User: A tryptophan set in a strand, amid aliphatic side chains and loop arginines, marks this site on the flagellar assembly factor FliW. I have a 63-residue minibinder for it.

Target: MNIITTRFGLIQAPESEIYRIPEGLLGFRSYTQFLHLPDPVVSGLSWLQSATAPDLAFGLVAPPLAVGDYRIELRPGDRAALELSDERAAMIYVVLNRGGAGGLTVNLQGPLVFNPARRLGRQLVLTSSRYPVRYPLETGASQPATPTLLPGLTPLRATA

Starting binder: MTEKERKAAYFYDILKYFYIKTGSALKAYEELLKIFPDATEEEKGIAKYALIKVQLDYPYYKN

A model of the two together, with the target as the first chain:
Amino acid sequence: MNIITTRFGLIQAPESEIYRIPEGLLGFRSYTQFLHLPDPVVSGLSWLQSATAPDLAFGLVAPPLAVGDYRIELRPGDRAALELSDERAAMIYVVLNRGGAGGLTVNLQGPLVFNPARRLGRQLVLTSSRYPVRYPLETGASQPATPTLLPGLTPLRATA
Amino acid sequence: MTEKERKAAYFYDILKYFYIKTGSALKAYEELLKIFPDATEEEKGIAKYALIKVQLDYPYYKN
């Protein structure tokens, strides 16, 4: 299918590459179809591009890029919605926020979790955690070593 | 304003110019490195941070 984007031009992608996020994202509940595009410059950064709204894309950061020790627990409802049979197969990302004159932040309370085998995604709300919604991304911070060779893939660790 | 923040703002302006001109984050980054061929790893990290800001602020691409 042909996907018009304002950041990346025209993208031709098979339907099998489209992620479905049936409940959308916070503030963007009606947008449910996305491409996951690795950033060519920043390791650990990717873009979640709407397949339907050309100017809508979210910056996604693999947690080791933003914070050294990030732990989430999937609730049974989240596992069911993602159709996850193995939590180790899930990918976790945190969403970039653009502060006005301030620096970049990431939403540690509302991570995106993906099941790549089913091409499903879900934004969680970690109500029982103490993770902030606007956690600073350090200006010029050294990136932690990431073990993945596949851009934007970070294994889920269920460590409650 | 810290020295890192000042440098990020400086790199942001350069990266914004090339990003809008080329429509490419990669080309914008490459042009910055041509201007600063001796950029340190710290400076490269600052430039990457600034490039993220540019890409969020300017969601435009020209063919």

Reply: That tryptophan is the target's W47. Every structure and binding effect here is computed, not measured. Mutated residues belong to the binder, and their contact partners to the target. Each candidate is compared with the working design, the best so far.

User: Do A8L and L56H strengthen the binder's hold? A8 in helix 1 grazes T139, and L56 in helix 3 rests against W47, L96 and R98.

Reply: No, predicted binding gets weaker. L8 still only grazes T139, while H56 keeps L96 and R98 but loses W47. The more polar histidine may suit that hydrophobic patch poorly, though the mutations aren't separated.

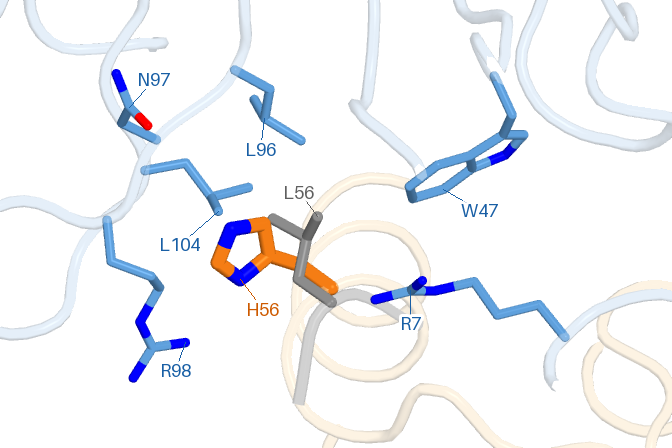
L56H near target W47, L96 and R98, with the old side chain gray, the new one orange and target residues blue. Dashes in these pictures mark polar contacts in a single prediction; the discussion ignores those that don't recur across predictions.

User: Can G45S be regarded as beneficial? G45 in helix 3 just brushes G140.

Reply: No, it is predicted to be inconsequential. Serine sits more closely against G140, apparently too small an addition to matter.

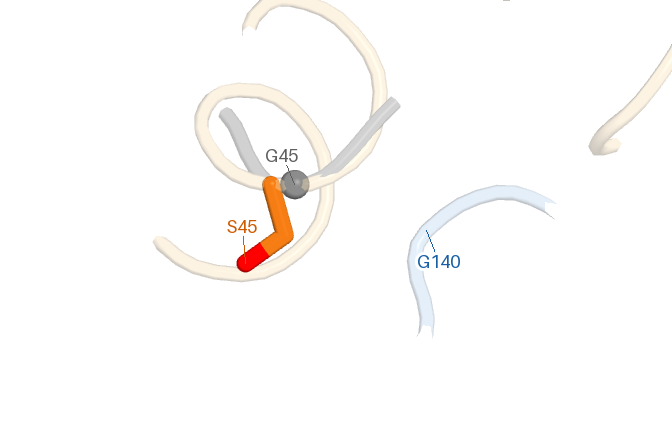
G45S beside target G140.

User: Tell me what Y49E with L51F does to affinity. In helix 3, Y49 hydrogen-bonds to the L104 backbone and lies against L104, L137, E138 and T139, while L51 contacts V41.

Reply: It lowers predicted affinity. F51 still meets V41, but E49 loses the hydrogen bond and only skims the surface. A carboxylate probably makes a poor cover for leucines, especially beside the target's acidic E138.

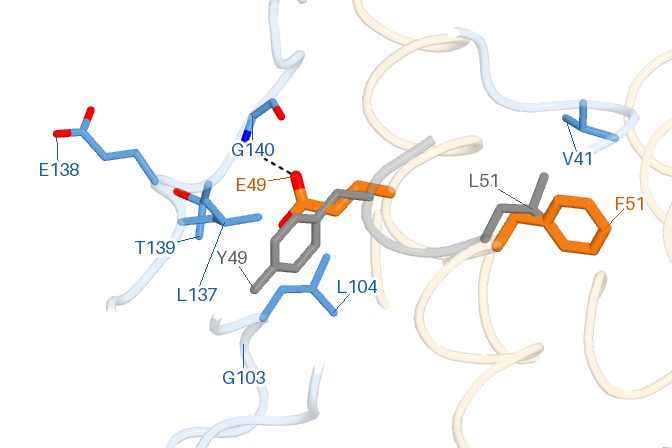
Y49E and L51F with target V41, L104 and L137 to G140.

User: Do Y49M and L51E, replacing those same residues, tighten the hold?

Reply: No, modelled binding gets much weaker. M49 reaches L104, L137 and T139 without the hydrogen bond or E138 contact. E51 scarcely meets V41, which binder L26 also leaves. Losing the ring and putting a charge beside valine could both contribute.

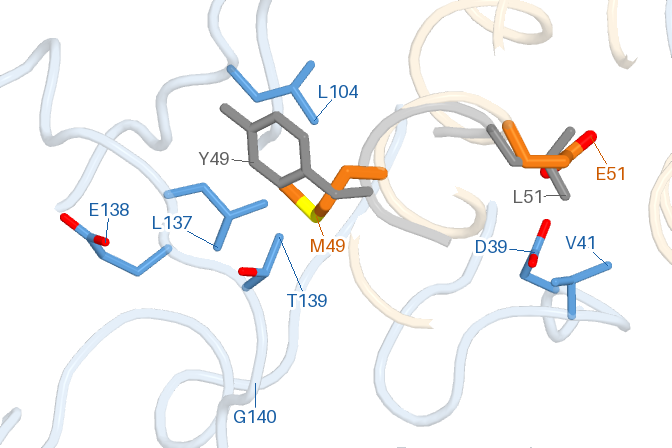
Y49M and L51E with target V41, L104, L137 and T139.

User: Is F18P beneficial? F18 in helix 1 has no steady target contact.

Reply: Yes, it is predicted to be, and it enters the working design. P18 makes no steady contact either, and binder D57 loses some packing with R98, so the contacts don't explain the gain.

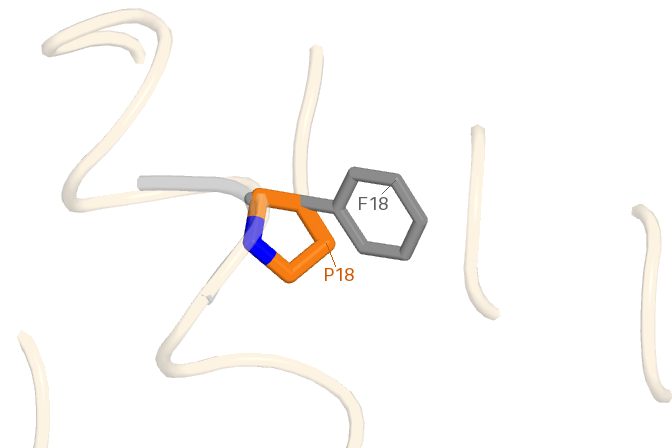
F18P, with no target residue close enough to draw.

User: What do G45H and I52A do to affinity? G45 brushes G140 and A141, and I52 in helix 3 nestles among V42, L45, L96 and L104.

Reply: They lower it sharply in the prediction. H45 settles against G140 and A141, but A52 loses V42 and hardly reaches the leucines. Emptying that hydrophobic pocket is the likelier cause, although I52A isn't tested alone.

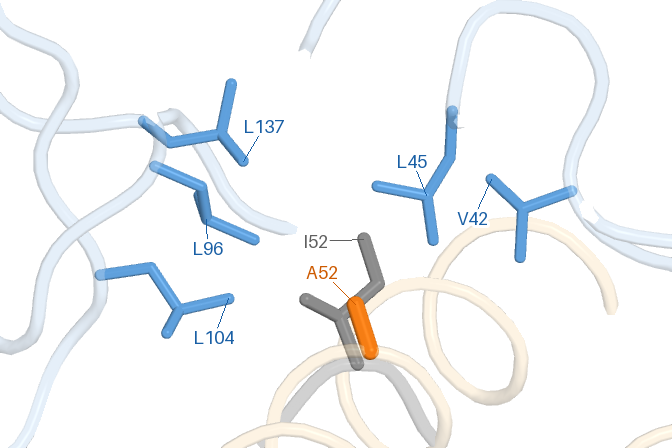
I52A among target V42, L45, L96 and L104.

User: Do D13N and I46T strengthen binding? D13 in helix 1 has no lasting contact, and I46 in helix 3 leans on G140.

Reply: No, computed binding stays roughly where it was. N13 also lacks a partner, and T46 only grazes T139 and G140, suggesting that the isoleucine's contact is peripheral.

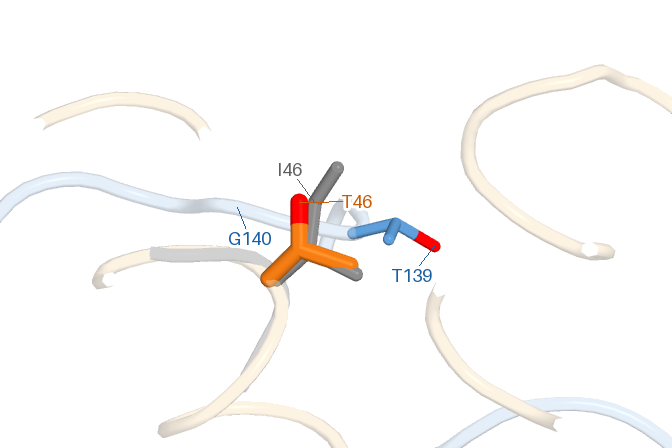
I46T beside target T139 and G140.

User: Can Y49F count as beneficial? Y49 still has its hydrogen bond to L104 and its contacts with L104 and L137 to T139.

Reply: No, it is inconsequential in the model. Phenylalanine gives up the hydrogen bond but covers the same residues, so the ring seems to matter more than the hydroxyl.

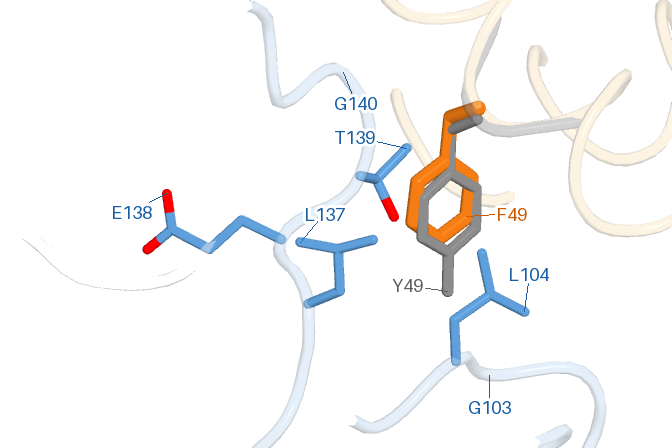
Y49F against target L104, L137, E138 and T139.

User: Tell me what G23F with K53S does. G23, in a loop, lightly touches R7. K53 in helix 3 contacts L104 and hydrogen-bonds to the G102 backbone.

Reply: Predicted affinity falls steeply, and the binder can't be placed reliably, so its new contacts are unknown. The loop may need glycine's backbone freedom, or serine may be too short to replace lysine.

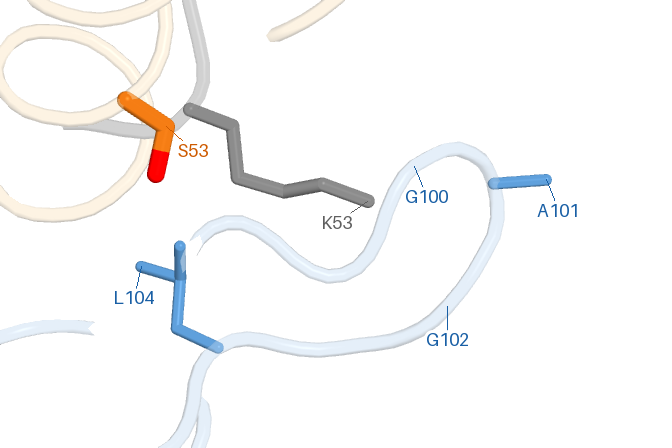
K53S, laid onto the earlier design's pose, near target G102 and L104.

User: Do A25P and F36N strengthen the hold? A25 in helix 2 skims V41, and F36, in a loop, has no regular partner.

Reply: Yes, they strengthen predicted binding, and both are carried forward. P25 rests against P40, while N36 remains without a steady contact. Proline's ring may add a useful nonpolar surface, but either mutation could be responsible.

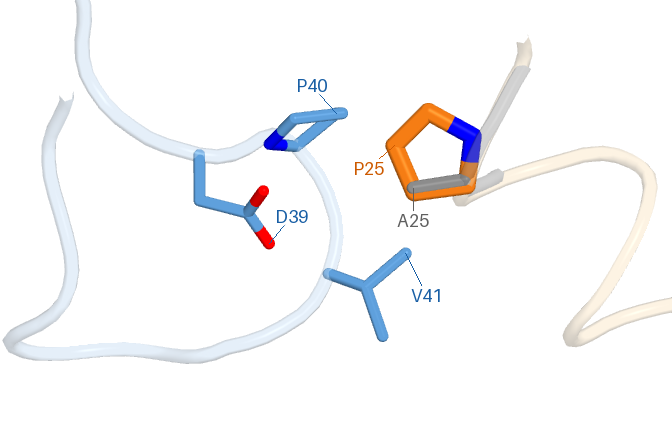
A25P beside target D39, P40 and V41.

User: Are Y60P and Y61H beneficial? In the binder's final loop, Y60 lies against T6 and Y61 against R7.

Reply: Yes, the prediction favors them, and both join the working design. P60 meets R7, while H61 forms a backbone-to-backbone hydrogen bond with T6 and contacts T6, F8 and G9. Binder L56 also gains a backbone hydrogen bond to R7. The starting Y61 made the same T6 bond, so the pair may be steadying an arrangement already available.

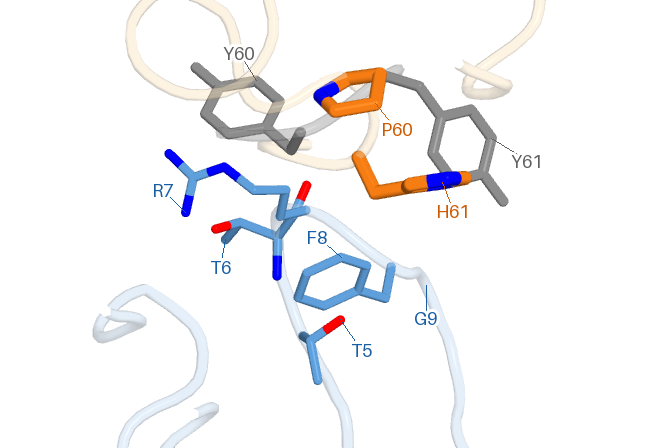
Y60P and Y61H along target T5 to G9, with the old binder laid onto the new pose.

User: What does L56A do to affinity? L56 now contacts W47 and R98, besides that bond to R7.

Reply: It lowers modelled affinity. Alanine keeps the backbone bond but reaches neither W47 nor R98. This mutation comes alone, so it points to the leucine's nonpolar bulk as useful.

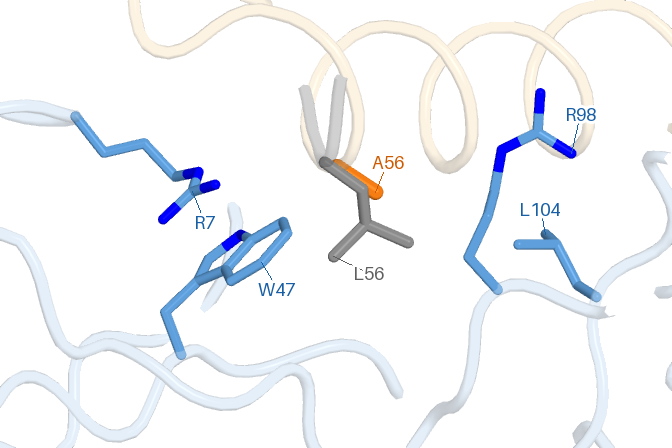
L56A near target R7, W47 and R98.

User: Do Y29N and K48R tighten binding? Y29 in helix 2 contacts V41, and K48 in helix 3 lies across V41 and V42.

Reply: No, binding is expected to weaken. N29 still touches V41. R48 keeps V42 but trades V41 for S142 and Q143, hydrogen-bonding to S142. That polar contact perhaps fails to repay the thinner cover over V41.

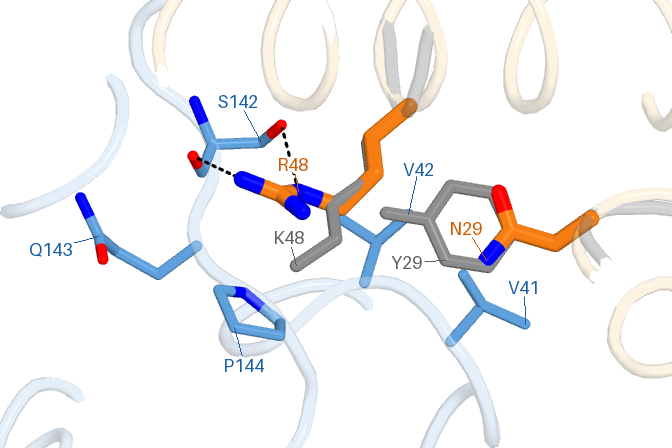
Y29N and K48R with target V41, V42, S142 and Q143.

User: Can Y49W with H61T be regarded as beneficial? Y49 bonds to L104 and covers it and L137 to T139, while H61 bonds to T6 and contacts T6, F8 and G9.

Reply: No, it is predicted to be strongly detrimental. W49 keeps L104, L137 and T139 but loses E138 and the hydrogen bond. T61 merely grazes T6, although binder P60 picks up a backbone bond there. The larger ring may fit badly, the loop may loosen, or both.

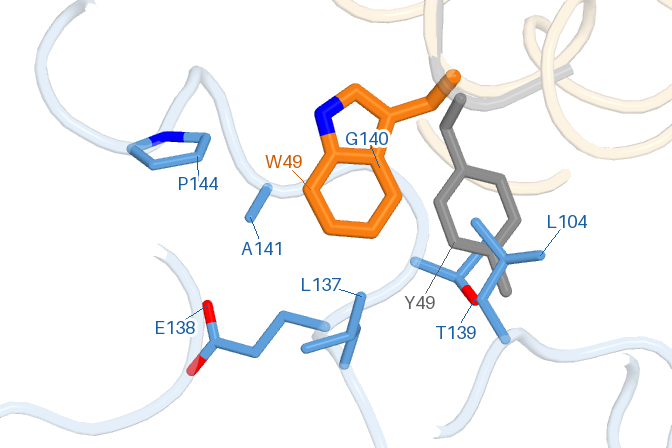
Y49W near target L104 and L137 to A141.

User: Tell me what K62R does. K62, in the final loop, only brushes T6.

Reply: It leaves predicted affinity about unchanged. Arginine keeps the charge and the same glancing contact, so the target probably notices little difference.

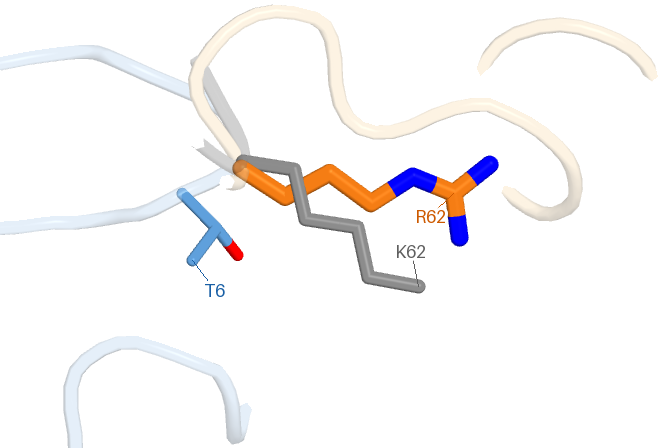
K62R beside target T6.

User: Do I46P and L56V strengthen the hold? I46 now rests on T139, and L56 contacts W47 and R98 and bonds to R7.

Reply: No, computed binding gets weaker. P46 shifts to G140. V56 meets L96, R98 and L104, with its backbone bonding to R98 instead of R7. Like histidine and alanine, it loses W47, a plausible shared cause, though proline may also disturb helix 3.

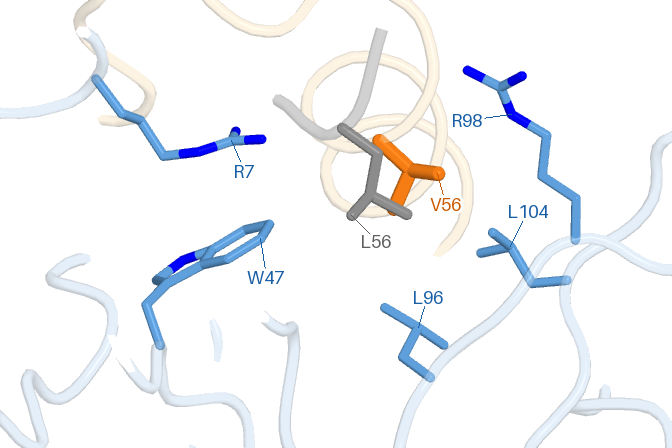
L56V among target R7, W47, L96, R98 and L104.

User: Is P59W beneficial? P59, in the final loop, sits against T6 and R7.

Reply: No, it is predicted to be inconsequential. Tryptophan touches the same residues, while binder P60 loses R7. The extra bulk seems to find no pocket to fill.

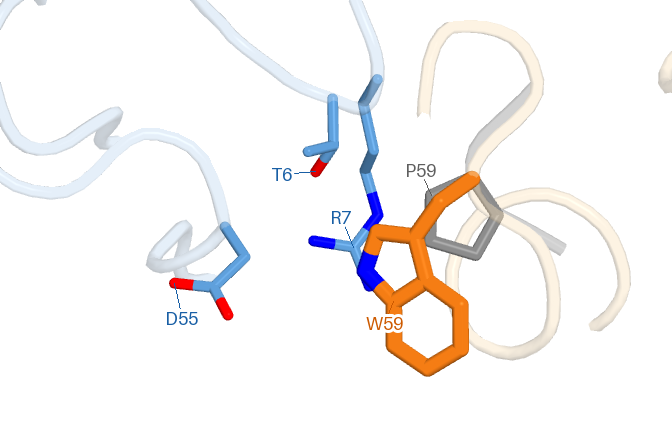
P59W near target T6, R7 and D55.

User: What do G45W and K53D do to affinity? G45 skims G140 and A141, and K53 contacts L104 and R98, whose positive charge it shares.

Reply: They leave it much the same in the model. W45 spreads over L65, L137, G140 and A141 and hydrogen-bonds to the E138 backbone. D53 keeps L104 and forms a salt bridge and a backbone hydrogen bond with R98. However, binder I46 loses T139 and binder D57 loses packing with R98, which may offset the gains.

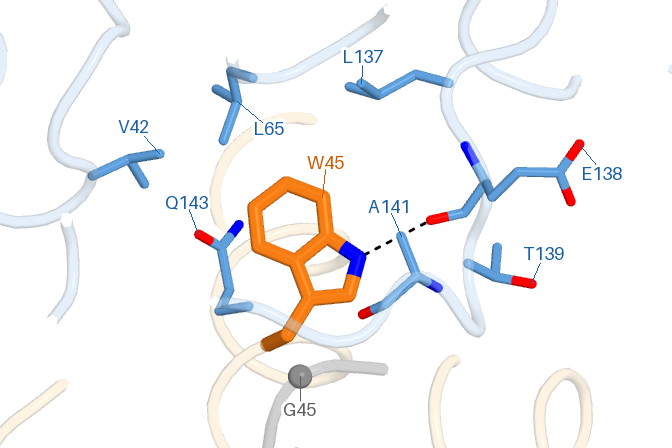
G45W near target L65, L137, E138 and A141.

User: Do Y49K and L51A strengthen binding? Y49 holds its usual place on L104 and L137 to T139, and L51 contacts V41.

Reply: No, predicted binding weakens. K49 touches L104 and hydrogen-bonds to the L137 backbone but covers less than the ring did. A51 has no steady contact, and binder K48 also leaves V41. Lost nonpolar contact in both places is a reasonable explanation.

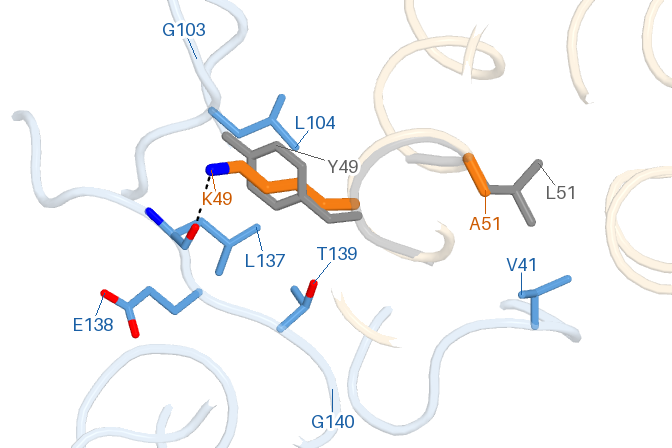
Y49K and L51A with target V41, L104 and L137 to G140.

User: Which design comes out best overall?

Reply: The one carrying F18P, A25P, F36N, Y60P and Y61H. It is predicted to bind far better than the start, with a confidently modelled interface.

Final binder: MTEKERKAAYFYDILKYPYIKTGSPLKAYEELLKINPDATEEEKGIAKYALIKVQLDYPPHKN

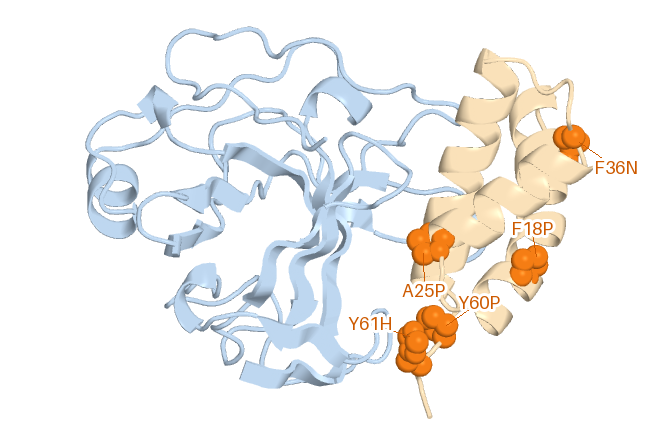
The final complex, with the target pale blue, the binder pale orange and side chains that differ from the start as orange spheres.

User: What does this target want from a binder?

Reply: The predictions favor a hydrophobic face on helix 3. That means a tyrosine or phenylalanine ring at 49 over target L104 and L137, isoleucine at 52 among target V42, L45 and L104, and leucine at 56 reaching target W47. Binder L26, Y29, K48 and L51 cover target V41, with P25 against target P40. Binder Q55 hydrogen-bonds to target R7 and D39, and binder D57 forms a salt bridge with target R98, though neither is mutated here. The favored final loop has P60 and H61 along target T6 to G9. P18 and N36 are retained without any steady contact to explain them.

The predictions argue against shrinking binder residue 52 or 56, putting charge at 49, thinning the cover over target V41, or combining G23F with K53S or Y49W with H61T. Much of this rests on paired mutations, so individual blame is uncertain. Extra bulk at binder positions 45 and 59 brings no predicted gain in these candidates.